We began with an antibody Fv that lay across the strands of a tail terminator protein from Nocardiaceae. None of what follows was tested at the bench; the structures and the outcomes are all computed predictions.

The target sequence was: MFGFRGPTDVRSARSLYEPRDLLRAYEDHATREVRPDSGDVLIRIPLRDGTDLEVTIVGARPEWTESRVRALCTSLTDVDRRMRRVLGDAFVIGWIELDAADHGTIDYWEVGVNSEYAVDIVWTGDGWAVDRQAGR

The starting design was: VH: EVQLVESGAEVKKPGSSVKVSCKASGGTFNQYFISWVRQAPGQGLEWMGRIRQRNINTRYAQKFQGRVTITADESTSTAYMELSSLRSEDTAVYYCARVEILIDKIILYYWGQGTTVTVSS VL: QSALTQPASVSGSLGQSVTISCTGTSSDFGSKDPVSWYQQHPGKAPNLMIYDTNRASGVSNRFSGSKSGNTASLTISGLQAEDEADYYCSSRLYGPYFVFGGGTKLTVL

This is the structural model for those sequences.
Amino acid sequence: MFGFRGPTDVRSARSLYEPRDLLRAYEDHATREVRPDSGDVLIRIPLRDGTDLEVTIVGARPEWTESRVRALCTSLTDVDRRMRRVLGDAFVIGWIELDAADHGTIDYWEVGVNSEYAVDIVWTGDGWAVDRQAGR
Amino acid sequence: EVQLVESGAEVKKPGSSVKVSCKASGGTFNQYFISWVRQAPGQGLEWMGRIRQRNINTRYAQKFQGRVTITADESTSTAYMELSSLRSEDTAVYYCARVEILIDKIILYYWGQGTTVTVSS
Amino acid sequence: QSALTQPASVSGSLGQSVTISCTGTSSDFGSKDPVSWYQQHPGKAPNLMIYDTNRASGVSNRFSGSKSGNTASLTISGLQAEDEADYYCSSRLYGPYFVFGGGTKLTVL
């Protein structure tokens, strides 16, 4: 089950990705697993609606993982708000992949139809932001 | 009402390639996710890979990485799976399946009828 | 190779109930990922029966799904001859990747 974020209710509902809550969930409750067949690191961060935020570190690695995931936890609410304004309220995050220290992809799913939309995110030096060219 | 119709059976020699098509029709749904699953004679189901038609993105099972190429033509709502360097163990029925996203869950919901590919020396 | 473990076969008599199990690790199922069940008759494509605890369109209420821990179960009540088929469980592994169980042949006696 995912959290509800309608356009008419955005201001009255807290984001599933509120930085303090998400960072605490990452620190205290996230599971981390190295997949033996790929070397990918699978990170699942429990959200308050009972679902998990899924983050995959593609290709297993390196020392940047911790810093980049923490920064994702603090950046995600703004990234998600920007993307929902473009995609609409029927889209939710399916998973996030970080395939380099400076690049990732968020896979959005449109609930109720066979639709998904990948958004590139880039490292800004201290956070993650939507890549301008991927934003529509 | 959603239908997935695959191309006809193929007989191939080892070392060659095969390209199977999967045309989606019968609905208002746009085809963004098509997965390919194969089944060797007397064996179970094996997921091969998928394509997302919107913003074209592919992912392949590691076993097939380097030999499989999945493509799509949005204008005809048709996905394609090409498997190269065929071996006798690639003899199987190849299914396409449409992925549905239902209540934050991703499901292989609608299936094509299957395409038999026979690889014989 | 299958990451989900199913018994190779199960059997039941007409009118009885059977349960087919599907066991994975916590990493194979993910904490919230649904388990789907497919029925496949000989020479036919797989047919979605159950996703999580929901029946696919047109599926009889004799079919039900449940999950406890790392084991999912498909229960078929009131067995009929046409239920004789192969049954596969499936789950999303992570990202776009799916995995299937090895399959269970159901024989109706």

Numbering runs sequentially along each chain, not by an antibody scheme. Binder residues are marked heavy or light, and all others belong to the target. Heavy CDR3 rested on W95 and W109, while heavy CDR2 paired arginines with E97 and D107. The light chain covered a charged patch around R35, R44 and E54.

Our first variant was heavy D104N, in CDR3, where the aspartate only grazed W109. Introducing it was predicted to raise binding. The asparagine settled against W109, probably because a neutral amide is easier than a carboxylate to shield from water beside an aromatic ring. This became the reference, the best design so far, on which new mutations were made.

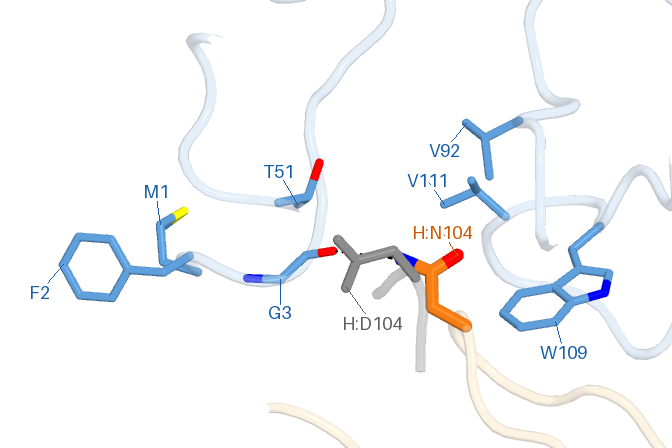
Heavy D104N is shown near W109 and V111, with the old side chain gray, the new one orange and target residues blue. Here and below, any dashes link polar atoms that lie close in one sampled model; some don't hold up in repeat predictions, and the text doesn't count them.

Next came heavy N55R/light R92N. The CDR2 asparagine had brushed A118, V119 and D120, and the CDR3 arginine had formed a salt bridge with E54. For this pair, predicted binding worsened sharply. The complex could not be modelled reliably, so losing the bridge was only a possible cause.

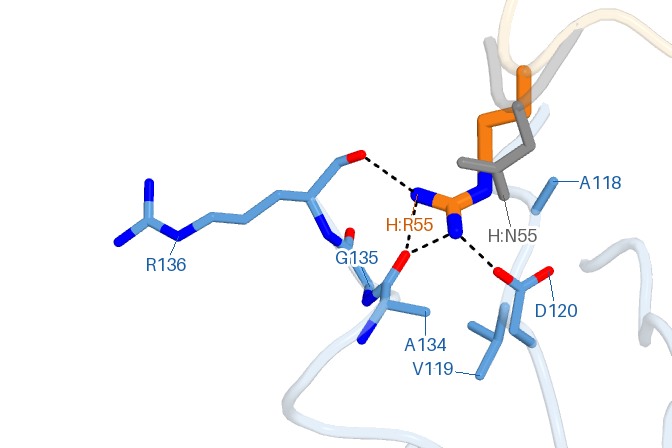
Heavy N55R is shown with A118, V119 and D120.

Heavy L102I/light G95A changed both CDR3 loops. The leucine had skimmed N114, and the glycine backbone had hydrogen-bonded to E54. If these mutations were made, the antibody was expected to bind worse. The isoleucine found no lasting contact, and the alanine leaned on W95 without the E54 bond. That loss may have outweighed a new salt bridge from light D33 to R44.

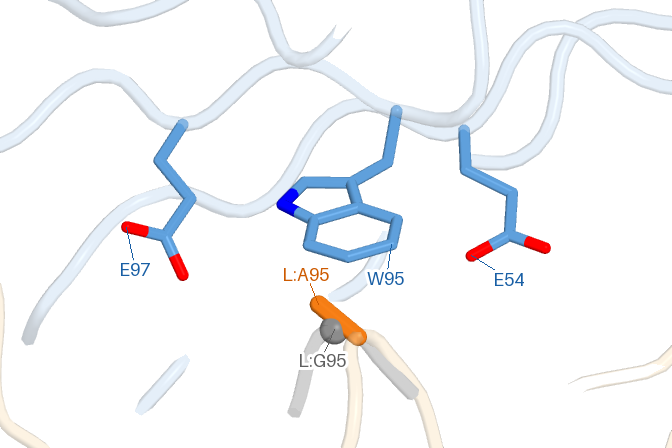
Light G95A is shown with E54, W95 and E97.

Heavy R59K/light L93G replaced a CDR2 arginine that touched V58 and paired with E97, and a CDR3 leucine whose backbone bonded to R44. With both in place, predicted binding was far weaker than the reference's. The salt bridge and backbone bond survived, although the V58 contact went, so the contacts explained little. Glycine may have loosened the loop.

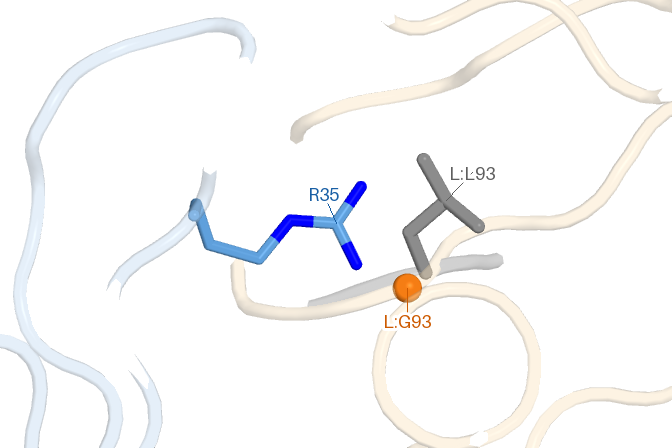
Light L93G is shown with R35.

Then came heavy R52Y/heavy N55L/light D33N. In heavy CDR2, the arginine had rested on A118, with the asparagine loosely alongside; the light CDR1 aspartate had no stable partner. Introducing the three lowered predicted binding. The tyrosine met Y117 and bonded to the A118 backbone, the leucine covered A118 and V119, and light N33 grazed R44. But backbone bonds from heavy I101 to N114 and from light L93 to R44 disappeared, suggesting that local packing came at the expense of the wider fit.

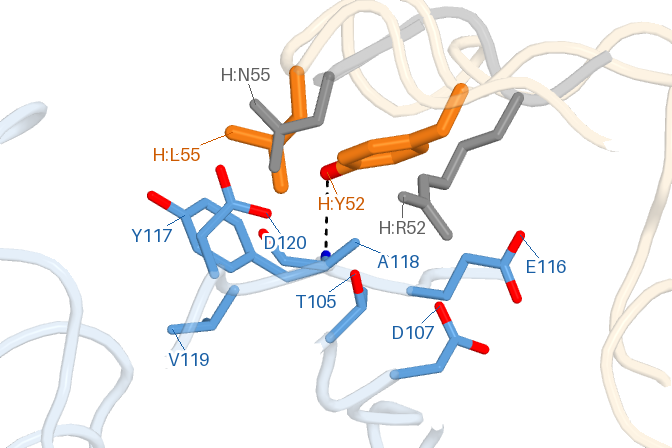
Heavy R52Y/N55L is shown with D107, Y117, A118 and V119.

Heavy F33Y/heavy R50Y/light G30P altered a CDR1 phenylalanine lying against W95 and E116, a CDR2 arginine paired with E97, and a CDR1 glycine just reaching R44. Here the computed result was improved binding. Heavy Y33 kept the ring's packing and added hydrogen bonds to D107 and W109, while heavy Y50 only brushed W95 and light P30 still skimmed R44. E97 lost that salt bridge but gained a hydrogen bond from heavy N57. The hydroxyl of heavy Y33 was a plausible contributor, though it was never tested alone. All three mutations entered the reference.

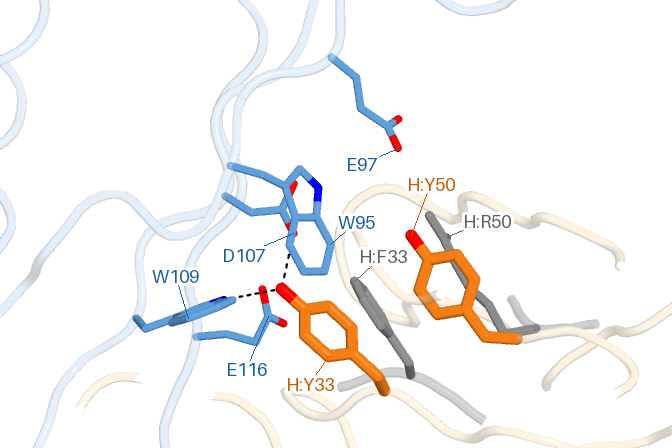
Heavy F33Y/R50Y is shown with W95, E97, D107, W109 and E116.

In heavy Q31N/R54D, the old CDR1 glutamine had lightly touched S115 and E116, and the CDR2 arginine had lain against Y117. If both were changed, binding was expected to be much worse. Heavy N31 bonded to the E116 backbone, but heavy D54 held nothing, and hydrogen bonds to W109, A118 and E97 were lost. Reversing a charge near this acidic surface may have displaced CDR2.

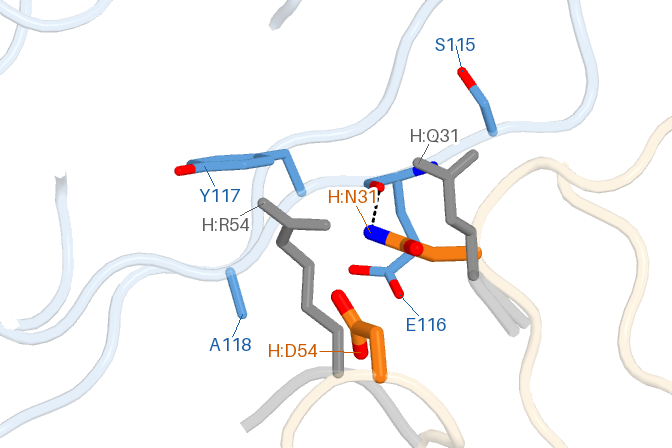
Heavy Q31N/R54D is shown with S115, E116 and Y117.

Heavy R54N/I106P replaced the same arginine, along with the CDR3 isoleucine spanning W95 and W109. With these in place, the target was predicted to be engaged about as well as by the reference, which we kept. The asparagine left Y117, the proline retained only W109, and hydrogen bonds elsewhere fell away. The contacts did not explain this tolerance, but the arginine's packing on Y117 appeared dispensable.

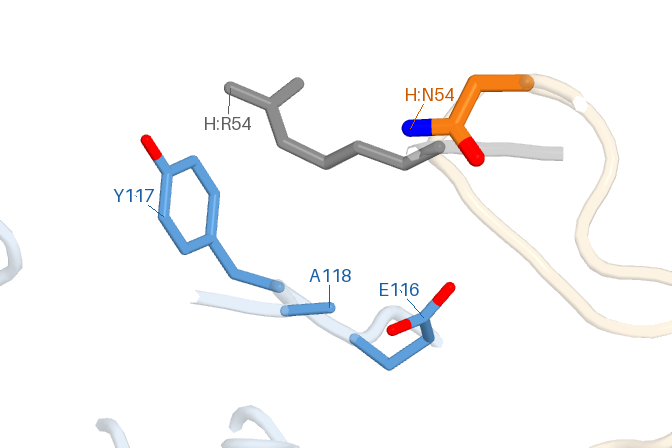
Heavy R54N is shown with E116, Y117 and A118.

We turned to the CDR1 loops with heavy Y32A/heavy Y33R/light K32A. Heavy Y32 had grazed N114 and E116, heavy Y33 had bonded to D107 and W109, and the lysine had held D52 and the G50 backbone. Introducing these left predicted binding about level, and the reference stood. Neither alanine kept a contact, but heavy R33 formed salt bridges with D107 and E116, which perhaps made up the difference.

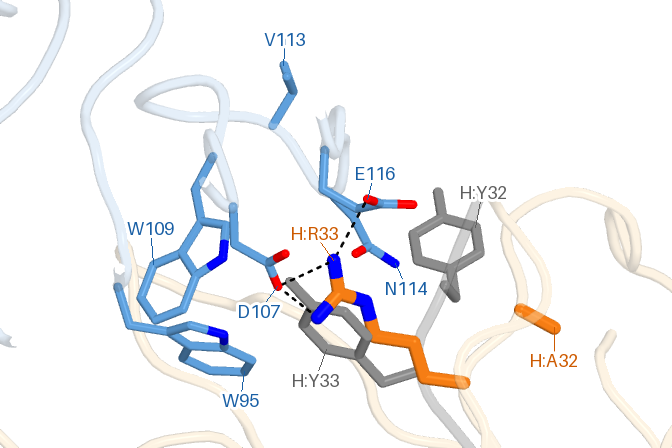
Heavy Y32A/Y33R is shown with D107, W109, N114 and E116.

Light P30R/G95A/P96T replaced the CDR1 proline near R44, the CDR3 glycine bonded to E54, and the neighbouring proline on W95. For this set, modelled binding fell steeply. Both new CDR3 residues touched W95 and the E54 bond remained, but light R30 pressed against R44, and light S27 lost its bond to E33. Repulsion between the arginines and altered loop shapes were both plausible costs.

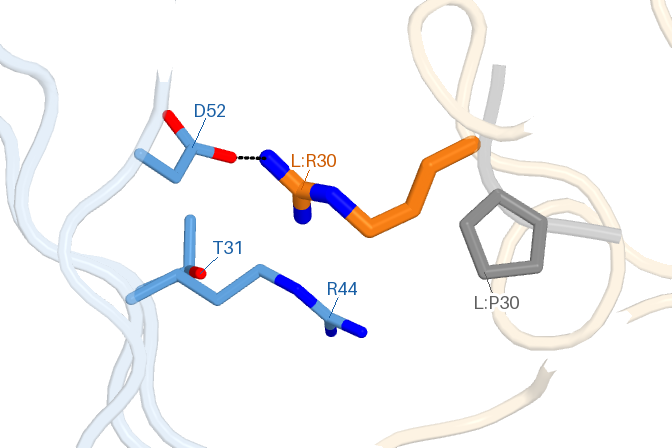
Light P30R is shown with T31, R44 and D52.

Light Y94L/Y97F removed two CDR3 tyrosines. Light Y94 had nestled among R35, D40, L42 and T56, hydrogen-bonding to S38 and D40, while light Y97 touched S38. If both were replaced, the antibody was predicted to bind far worse. No dependable pose emerged. Leucine has neither the ring nor the hydroxyl, making light Y94L the likelier cause, although the mutations were not separated.

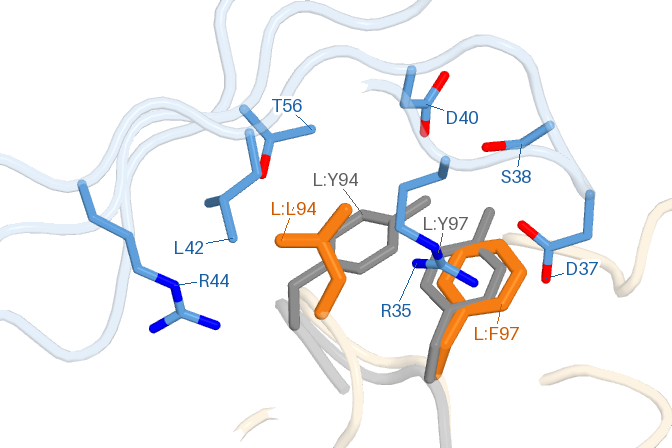
Light Y94L/Y97F is shown with R35, S38, D40, L42 and T56.

Heavy Y32H/V99M changed a CDR1 tyrosine at the fringe of N114 and E116, and a CDR3 valine that scarcely reached N114. With these in place, modelled binding was better than the reference's. The histidine packed against N114 and hydrogen-bonded to its side chain and backbone, while the methionine stayed peripheral. Heavy N55 also gained a bond to D120. The smaller polar ring seemed to suit N114, but the gain belonged to the pair, and both joined the reference.

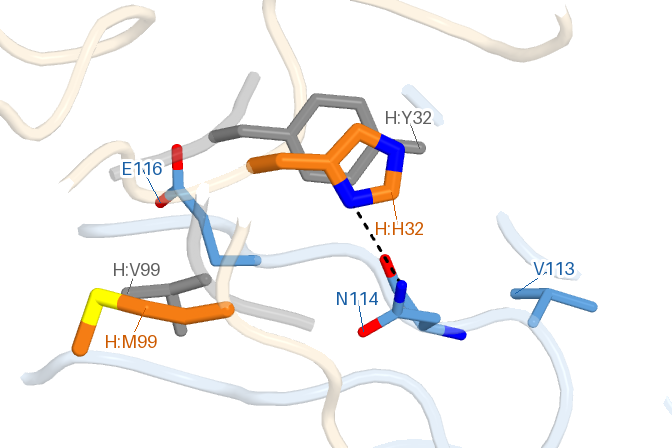
Heavy Y32H/V99M is shown with V113, N114 and E116.

Heavy I106Y returned to the CDR3 isoleucine on W95 and W109. Introducing it greatly lowered predicted binding. The tyrosine touched both tryptophans and hydrogen-bonded to them and to D107. However, heavy Y33 lost its bond to W109, and heavy H32 and heavy R52 lost packing on N114 and D107, respectively. The larger ring probably competed with neighbours that already served this site, so new bonds need not mean a better interface.

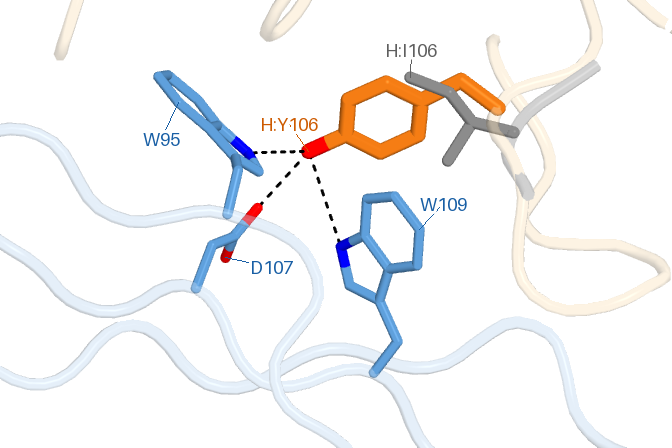
Heavy I106Y is shown with W95, D107 and W109.

Heavy R52L/R54V/I106M replaced that isoleucine and two CDR2 arginines, the first paired with D107 and the second resting on Y117. The predicted consequence was much weaker binding. The leucine hardly reached D107 and A118, the valine had no steady partner, and the methionine kept only W109. Because similar losses at heavy positions 54 and 106 had been tolerated earlier, suspicion fell on the missing D107 salt bridge.

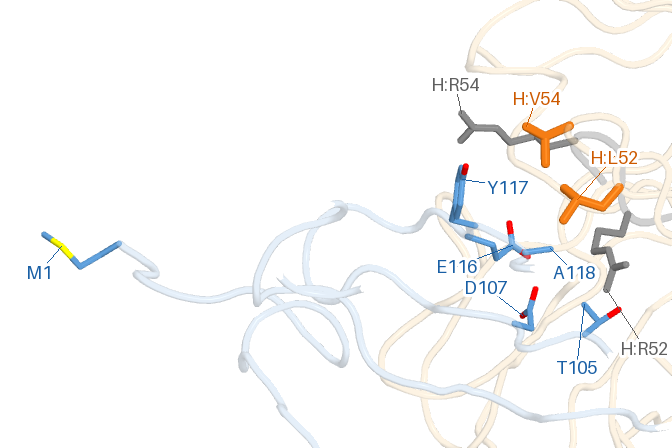
Heavy R52L/R54V is shown with D107, E116, Y117 and A118.

In heavy Q31H/Y33F/N55R, each old residue had been hydrogen-bonded: the glutamine to E116 through their backbones, the tyrosine to D107 and W109, and the asparagine to D120. If all were changed, binding was expected to worsen. The arginine formed a salt bridge with D120, but the histidine made only glancing contacts, and the phenylalanine packed without the hydroxyl's bonds. The new bridge apparently did not repay those losses.

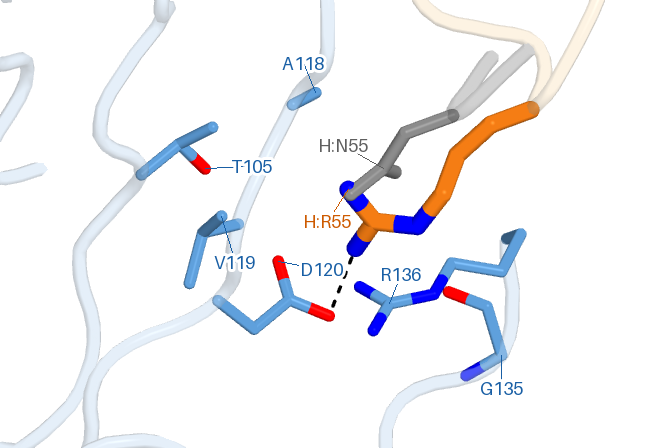
Heavy N55R is shown with A118, V119 and D120.

Heavy I101R/light L93F altered both CDR3 loops. The isoleucine had fitted against W109, N114 and S115, and the leucine backbone had bonded to R44. With this pair in place, computed binding fell far below the reference's. The arginine kept W109 and reached the E110 and V113 backbones, but gave up packing on N114 and S115. The phenylalanine leaned on R35, while light S27 and light D28 lost their polar contacts with E33 and R35. Either larger side chain may have disturbed the fit.

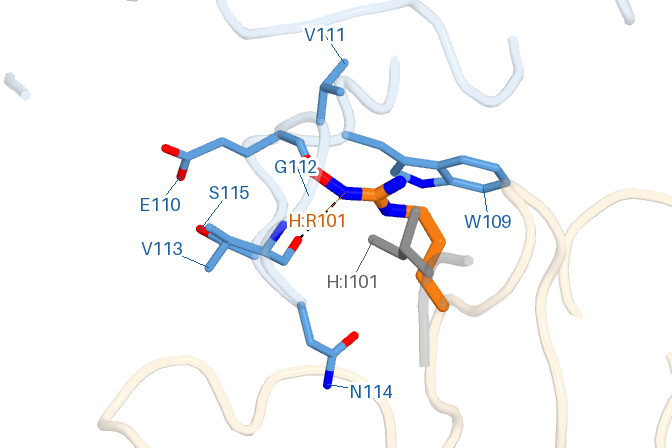
Heavy I101R is shown with W109, E110, V113, N114 and S115.

Light K32T/R92Y/G95Y replaced the CDR1 lysine holding G50 and D52, and the CDR3 arginine and glycine holding E54. Introducing these was predicted to cut binding severely. The threonine lost contact, light Y92 offered E54 a hydrogen bond in place of a salt bridge, and light Y95 lay on W95 and W109 without bonding to E54. Removing positive charges beside acidic residues probably hurt, as may the added bulk.

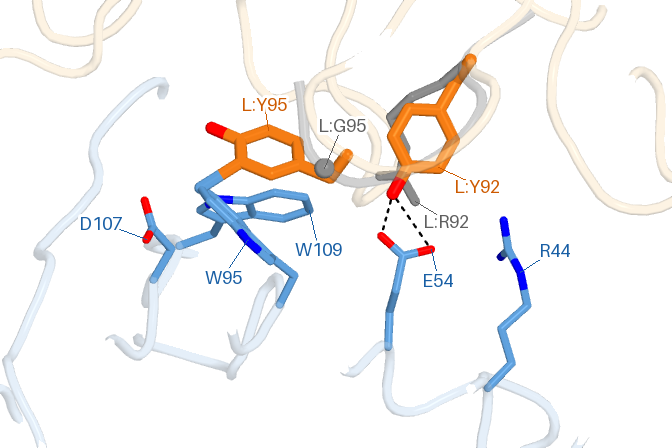
Light R92Y/G95Y is shown with R44, E54, W95 and W109.

The best design therefore carried heavy Y32H/F33Y/R50Y/V99M/D104N and light G30P. It was predicted to bind far better than the starting design, with a confidently modelled interface.

Its sequence was: VH: EVQLVESGAEVKKPGSSVKVSCKASGGTFNQHYISWVRQAPGQGLEWMGYIRQRNINTRYAQKFQGRVTITADESTSTAYMELSSLRSEDTAVYYCARMEILINKIILYYWGQGTTVTVSS VL: QSALTQPASVSGSLGQSVTISCTGTSSDFPSKDPVSWYQQHPGKAPNLMIYDTNRASGVSNRFSGSKSGNTASLTISGLQAEDEADYYCSSRLYGPYFVFGGGTKLTVL

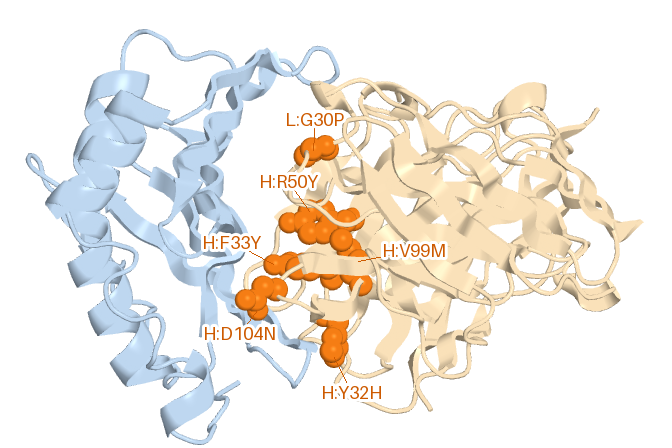
The final complex is shown with the target pale blue, the binder pale orange and side chains that differ from the start as orange spheres.

So what did this target want? Around W95 and W109, the predictions favored isoleucines at heavy 101 and 106, a neutral amide at heavy 104, and a side chain at heavy 33 able to bond to D107, with tyrosine preferred and arginine tolerated in one combination. They favored arginines at heavy 52 and 59 for D107 and E97, and compact polar residues at heavy 32 and 55 for N114 and D120. On the light chain, they favored tyrosine at 94, glycine at 95, and positive charges at 32 and 92 facing D52 and E54.

Most of these preferences were inferred from combined mutations. With that caution, the predictions argued against an acid at heavy 54, an arginine at light 30 beside R44, and trading away light L93 for glycine or phenylalanine. Most directly, they argued against tyrosine at heavy 106, where new contacts came at the cost of those its neighbours already made.